Interviewer: The target is a DUF1484 domain-containing protein from Jeongeupia.

Target sequence: MTERHNPLSLTQLRAFTDVSELARETMDQLVGLLLALEALPDEAGRHMRSIARSARCELQLMHAEVDGLLGTVGVEGIQHA

Starting minibinder: VRLVRRRRRIARRQQRVLERVERLLAAAAHGPDGPSRMDEAIRALIREYDFARELIRILRDIIA

The predicted pose of the binder on its target:
């Protein structure tokens, strides 16, 4: 099947919206927990702070990816919503 | 219908995981089992991180 430039169906748009909201909620909660890990004193785990900082940096890239995908779908959905 | 029920179940699971992680971090800061509690908290966070990555894969699949 050749690639076609199709707008999402209503079912696909709803699924995309629901999943994107869950992803943002998950990432926001993870950021908070990772910041708490980064605040631990050195005696509790300097290694854990390094891992948490790295994971938080990767979450920023993931958040940007979700924003980009929402922008693509949101242009089609938001204009009519 | 299916997505709404699945989303509610996932949200409840997510809430329980986050509450568990908060408890484990508090225990790691003060208890004699601190290193073990920290390891448990990190493993729970890794699972939620992987879940977020899976959600992003689903978003890409819907668009593709």

Designer: Nothing here is measured: every structure and every effect on binding is a model's prediction.

Interviewer: The first round makes Arg7→Phe + Leu59→Met in the binder. What happens?

Designer: Predicted affinity is lower. Arg7 forms salt bridges with the target's Asp18, Glu21 and Glu25, which phenylalanine cannot do, while Leu59 sits among the target's Phe16, Val19, Ser20, Val66 and Leu69. The variant has no reliable placement, so neither substitution can be singled out.

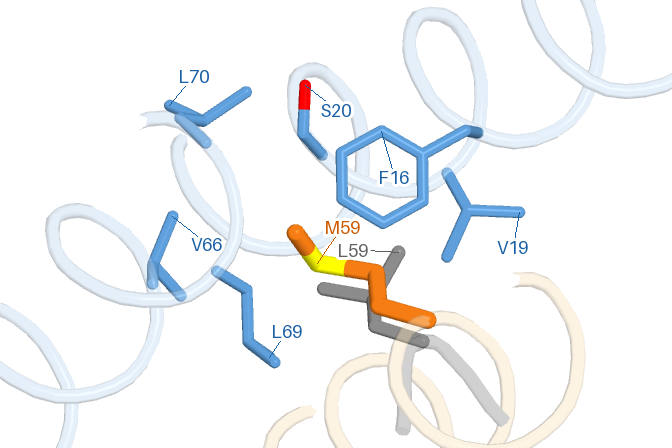
Leu59→Met near the target's Phe16, Val19, Val66 and Leu69, with the old side chain gray, the new one orange and target residues blue. Each close-up shows one of several predicted models, with close polar atoms joined by dashes; the description keeps to bonds found in a majority of the models.

Interviewer: What about Leu18→Ile + Phe51→Leu?

Designer: The modelled interaction gets weaker. Leu18, in the binder's first helix, lies against the target's Gln29 and Leu33; Phe51, in the second, meets its Leu22. Both stay hydrophobic, so shape may matter, but the new contacts are uncertain.

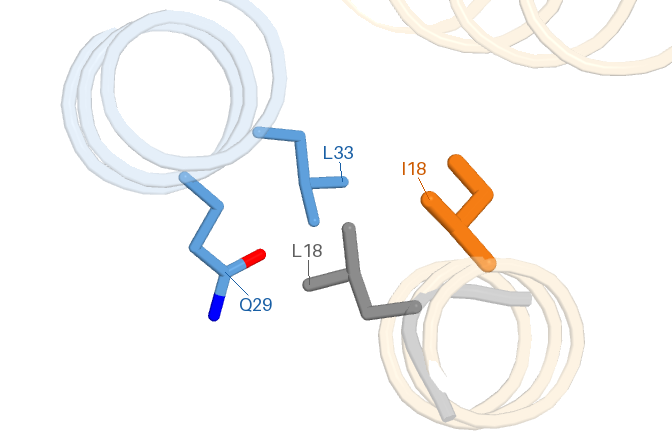
Leu18→Ile, overlaid on the parent's pose, beside the target's Gln29 and Leu33.

Interviewer: And Gly34→Pro + Tyr49→Lys?

Designer: That is predicted to be beneficial, and becomes the parent. Lys49 keeps tyrosine's contacts with the target's Glu58, Leu59 and Met62, but trades a hydrogen bond to Glu58 for a salt bridge. Lysine suits such a spot, with a greasy stem and a charged tip. Pro34 has no lasting target contact, though it could stiffen the start of the second helix, so the credit stays undivided. Elsewhere, the binder's Gln15, Asp39 and Leu45 gain contacts with the target's Gln29, Met48 and Leu34, respectively.

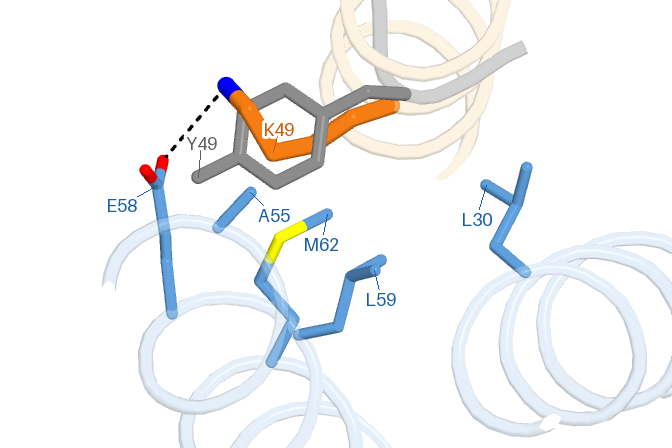
Tyr49→Lys beside the target's Glu58, Leu59 and Met62.

Interviewer: How does Leu59→Phe + Ile63→Phe fare?

Designer: It gives a large predicted loss. Leu59 occupies a mostly hydrophobic pocket, and Ile63 touches the target's Leu8 and Phe16. Rigid rings may be too bulky here, though the model cannot settle on a complex.

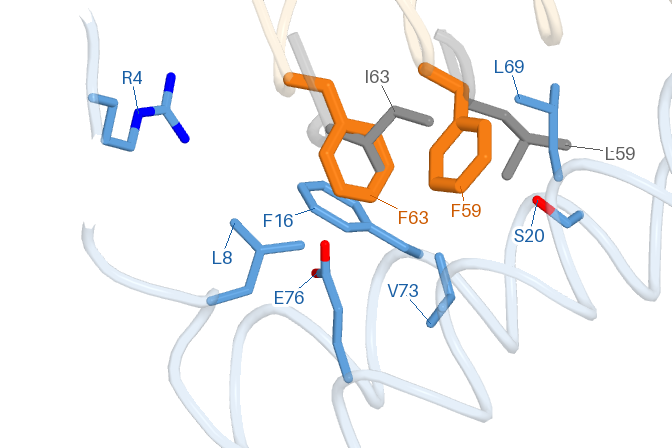
Leu59→Phe + Ile63→Phe near the target's Leu8, Phe16, Leu69 and Val73.

Interviewer: What does Glu48→Phe + Arg53→Leu do?

Designer: Predicted affinity is much lower. In the parent, Glu48 rests on the target's Leu30, while Arg53 touches its Met62 and pairs with its Glu58. Leucine cannot keep that salt bridge, a possible cost, but the variant's arrangement is unresolved.

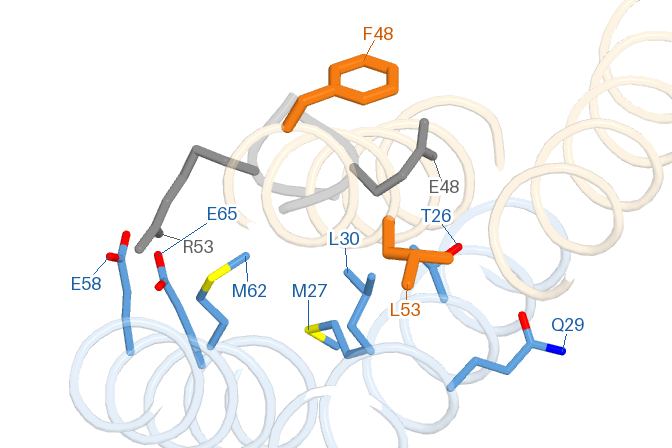
Glu48→Phe + Arg53→Leu, overlaid on the parent's pose, near the target's Leu30, Glu58 and Met62.

Interviewer: Take Asp39→Thr + Leu59→Phe.

Designer: The pair is predicted to be strongly deleterious. Asp39 contacts the target's Met48 beforehand, and no dependable pose emerges afterward. Both variants with Phe59 lose, which fits crowding in the pocket, although each carries another substitution.

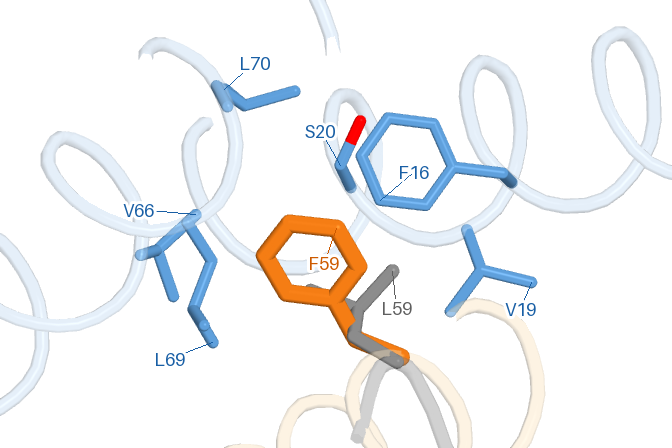
Leu59→Phe among the target's Phe16, Val19, Val66 and Leu69.

Interviewer: And Arg7→Phe + Asp39→Phe?

Designer: The modelled interaction gets much weaker. Arg7's salt bridge to the target's Asp18 becomes impossible, and a large ring replaces the small acid beside its Met48. Either could hurt; the structure is too uncertain to tell.

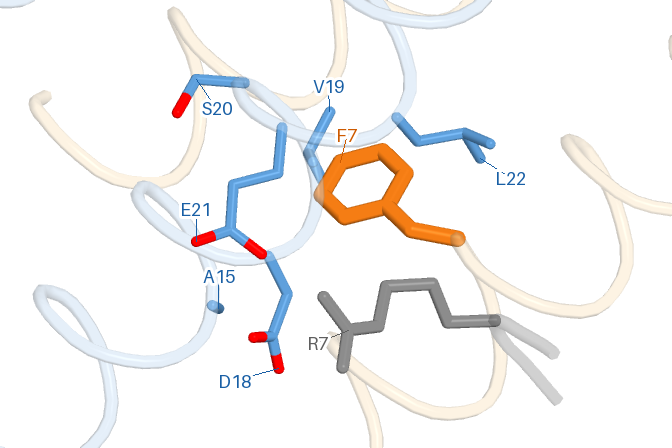
Arg7→Phe, overlaid on the parent's pose, near the target's Asp18 and Glu21.

Interviewer: What comes of Ala11→Ile + Lys49→Pro?

Designer: A large predicted loss. Ala11 only grazes the target's Leu22, whereas Lys49 has the salt bridge to its Glu58. Proline removes that charge and tends to disrupt a helix midway, a plausible cause, though no clear binding mode confirms it.

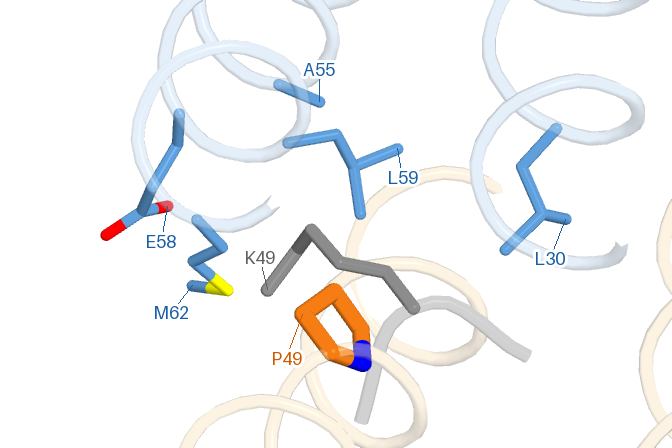
Lys49→Pro near the target's Glu58, Leu59 and Met62.

Interviewer: How about Glu22→Asn + Ile63→Asn?

Designer: Predicted affinity falls. Glu22 leans on the target's Leu33, and Ile63 on its Leu8 and Phe16. Short, polar asparagine probably covers these hydrophobic residues poorly, but its own contacts cannot be established.

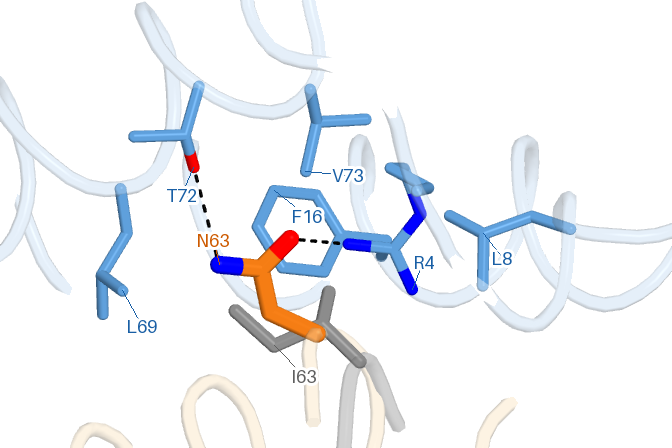
Ile63→Asn near the target's Leu8 and Phe16.

Interviewer: And Leu25→Trp + Ile56→Met?

Designer: Together they are predicted to be deleterious. Leu25 meets the target's Leu37, and Ile56 its Met62, Glu65 and Val66. Tryptophan adds bulk and methionine gives up branching, so either might spoil the fit. The model offers no trustworthy placement.

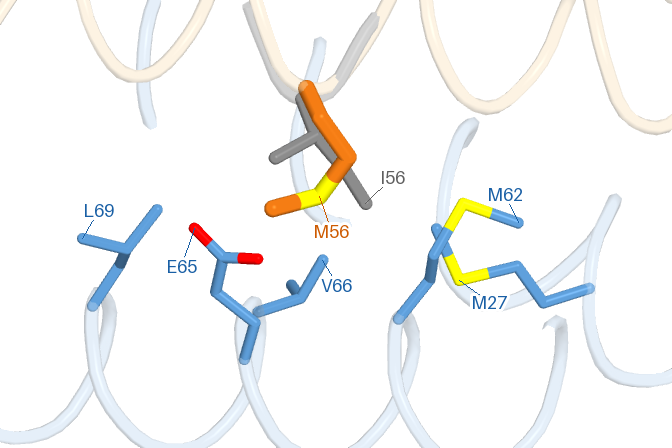
Ile56→Met beside the target's Met62, Glu65 and Val66.

Interviewer: What happens with Glu48→Asp + Lys49→Leu?

Designer: Predicted affinity drops sharply. Aspartate has less reach toward the target's Leu30, and leucine cannot pair with its Glu58. This fits a preference for lysine at 49, though the substitutions are entangled and the pose is doubtful.

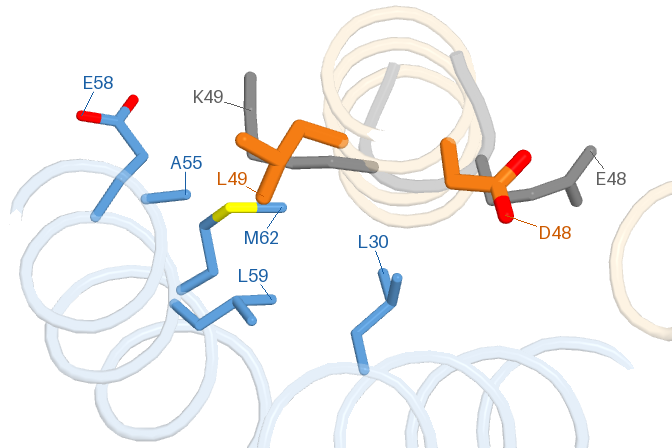
Glu48→Asp + Lys49→Leu near the target's Leu30, Glu58 and Leu59.

Interviewer: What about Ala52→Val + Leu59→Met?

Designer: The modelled interaction gets stronger, and both join the parent. Ala52 just brushes the target's Thr26, Met27 and Met62; valine sits firmly against those and Ala23, apparently filling spare room. Met59 keeps leucine's pocket contacts. It also appeared in the first round's predicted loss, with another partner and parent, so it seems tolerated without being shown to help.

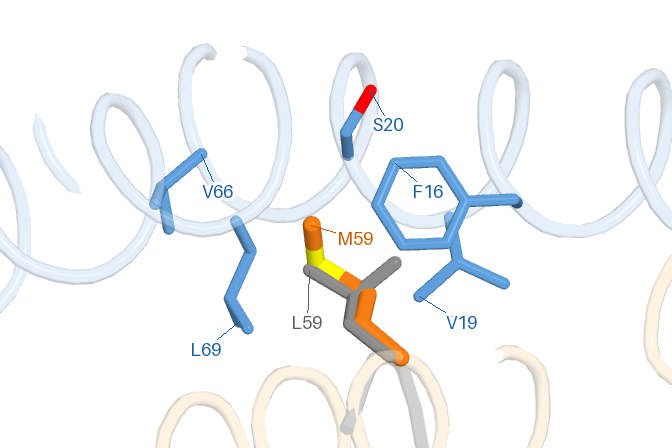
Leu59→Met among the target's Phe16, Val19, Ser20, Val66 and Leu69.

Interviewer: And Gly31→Ser + Ala41→Asn?

Designer: That is a large predicted loss. Position 31, in the binder's connecting loop, stays clear of the target, and Asn41 loses alanine's faint contact with the target's Leu37. Elsewhere, the binder's Leu18 and Glu22 leave the target's Leu33, and its Gln15 loses a hydrogen bond to the target's Gln29. The helices may shift, since the local contacts explain little.

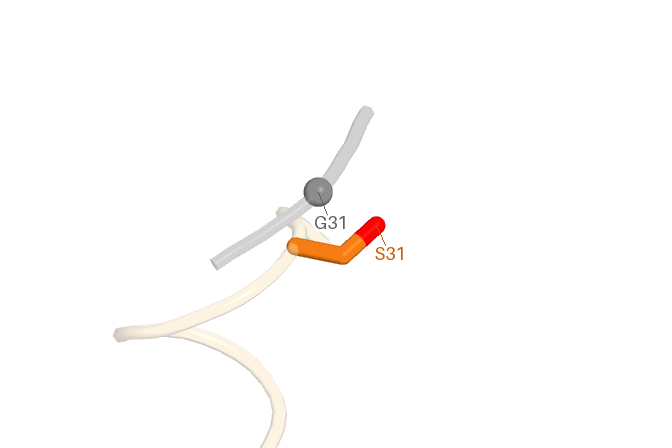
Gly31→Ser, with no target residue near enough to draw.

Interviewer: What does Pro35→Arg do?

Designer: Predicted affinity is much higher, making this the parent. Proline only skims the target's Ala44 and Met48. Arginine lies against Ala44 and hydrogen-bonds to the backbone of Glu43, likely anchoring the second helix to that target loop. The binder's Ile58 also gains the target's Val19, while its Gln15 and Ile63 lose the target's Gln29 and Val73, respectively.

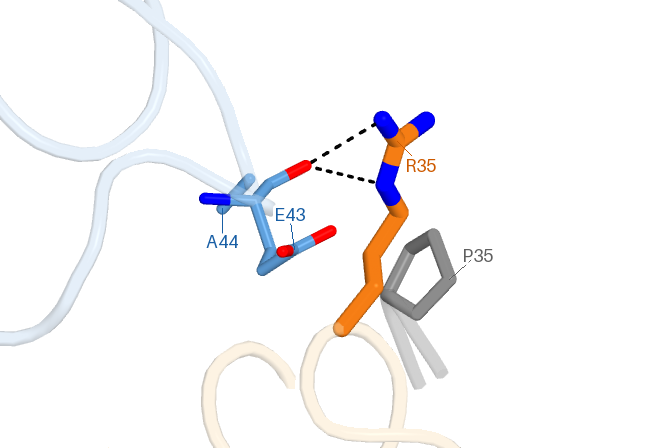
Pro35→Arg beside the target's Glu43 and Ala44.

Interviewer: How does Arg7→Trp + Arg35→Pro fare?

Designer: The modelled interaction weakens greatly. Restoring proline removes the contacts with the target's loop, which may account for much of that. Trp7 touches the target's Asp18 and Val19 but lacks arginine's hydrogen bond to the Asp18 backbone. The binder's Ala11 also takes over the target's Leu22 from Ile10, and its Gln14 stops resting on the target's Thr26.

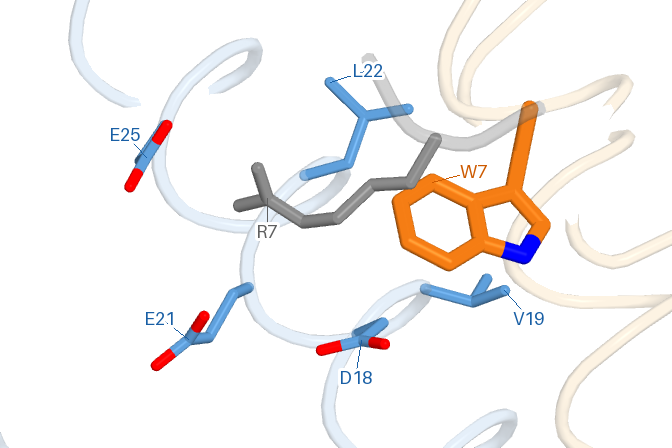
Arg7→Trp near the target's Asp18, Val19 and Glu21.

Interviewer: And Asp39→Asn?

Designer: It is predicted to be strongly deleterious. Asparagine makes fuller contact with the target's Met48 than aspartate now does, yet the binder's Met38 loses that residue, and its Glu22 and Ile42 lose the target's Leu33 and Ile51. The negative charge may help position the binder, though the contacts don't show how.

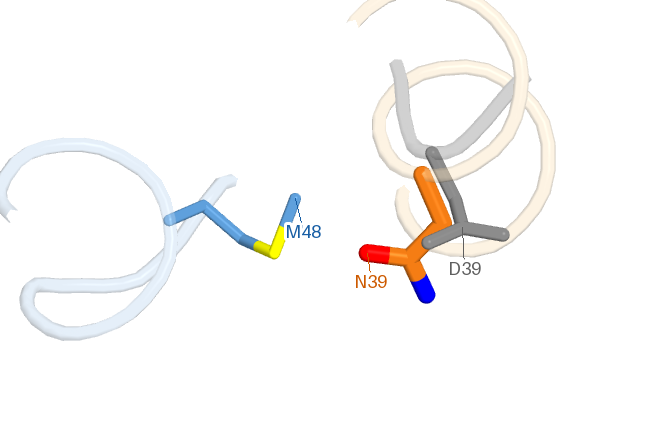
Asp39→Asn beside the target's Met48.

Interviewer: What about Arg7→Lys + Ile56→Thr?

Designer: Predicted affinity is far lower. Lys7 exchanges the hydrogen bond to the target's Asp18 for a salt bridge with its Glu21. Thr56 touches the target's Glu65 instead of its hydrophobic Met62 and Val66. The binder's Lys49 and Ile58 also lose the target's Met62 and Val19. Thinner hydrophobic packing may outweigh the new charge pair.

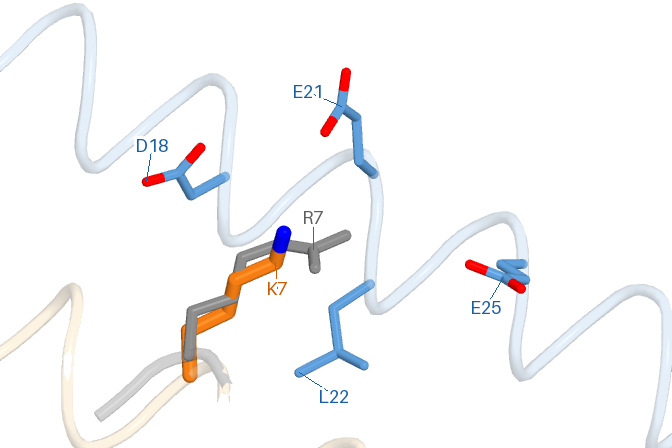
Arg7→Lys near the target's Asp18 and Glu21.

Interviewer: And Pro34→Leu?

Designer: A large predicted loss follows. By now Pro34 rests against the target's Glu43, whereas leucine only grazes its Leu40, Pro41 and Glu43. The binder's Arg53 gains contact with the target's Glu58, evidently too little to compensate. Proline may hold the start of the helix in shape, next to Arg35.

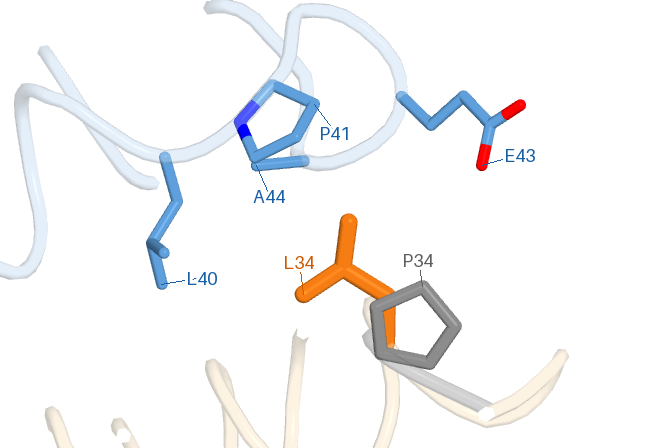
Pro34→Leu near the target's Leu40, Pro41 and Glu43.

Interviewer: Which design is best overall?

Designer: The one carrying Gly34→Pro + Pro35→Arg + Tyr49→Lys + Ala52→Val + Leu59→Met. Its predicted affinity is much higher than the start's, and its interface is modelled with confidence.

Final sequence: VRLVRRRRRIARRQQRVLERVERLLAAAAHGPDPRSRMDEAIRALIREKDFVRELIRIMRDIIA

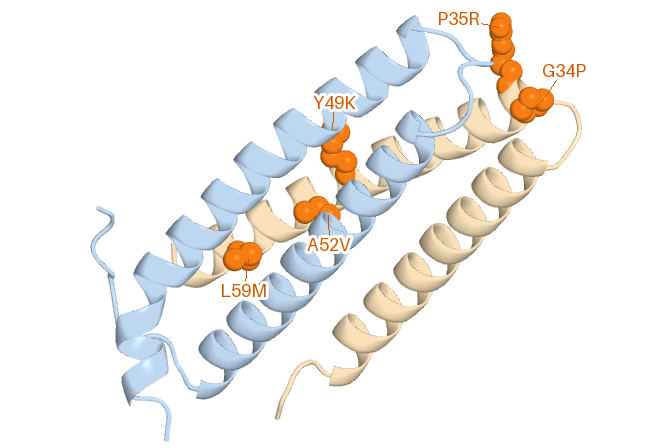
The final complex, with the target pale blue, the binder pale orange and side chains that differ from the start as orange spheres.

Interviewer: What does this target want from a binder?

Designer: The predictions favor a long, snug hydrophobic face, mostly on the binder's second helix. Met38 and Ile42 cover the target's Leu37 and Met48; Val52 and Ile56 meet its Met62; and Leu55, methionine or leucine at 59, Ile62 and Ile63 cover the stretch around its Phe16 and Val19. From the first helix, Leu18, Val21 and Glu22 cover the target's Leu33.

Around that face, they favor long, basic side chains: Arg35 at the target's Glu43 backbone, Lys49 at its Glu58, Arg53 and Arg60 at its Glu65, and Arg7 at its Asp18. Single substitutions give the clearest support to Pro34, Arg35 and Asp39. More tentatively, since the evidence comes from pairs, the predictions disfavor aromatic rings at 7, 59 and 63, small polar residues at 56 and 63, and proline in the middle of the second helix.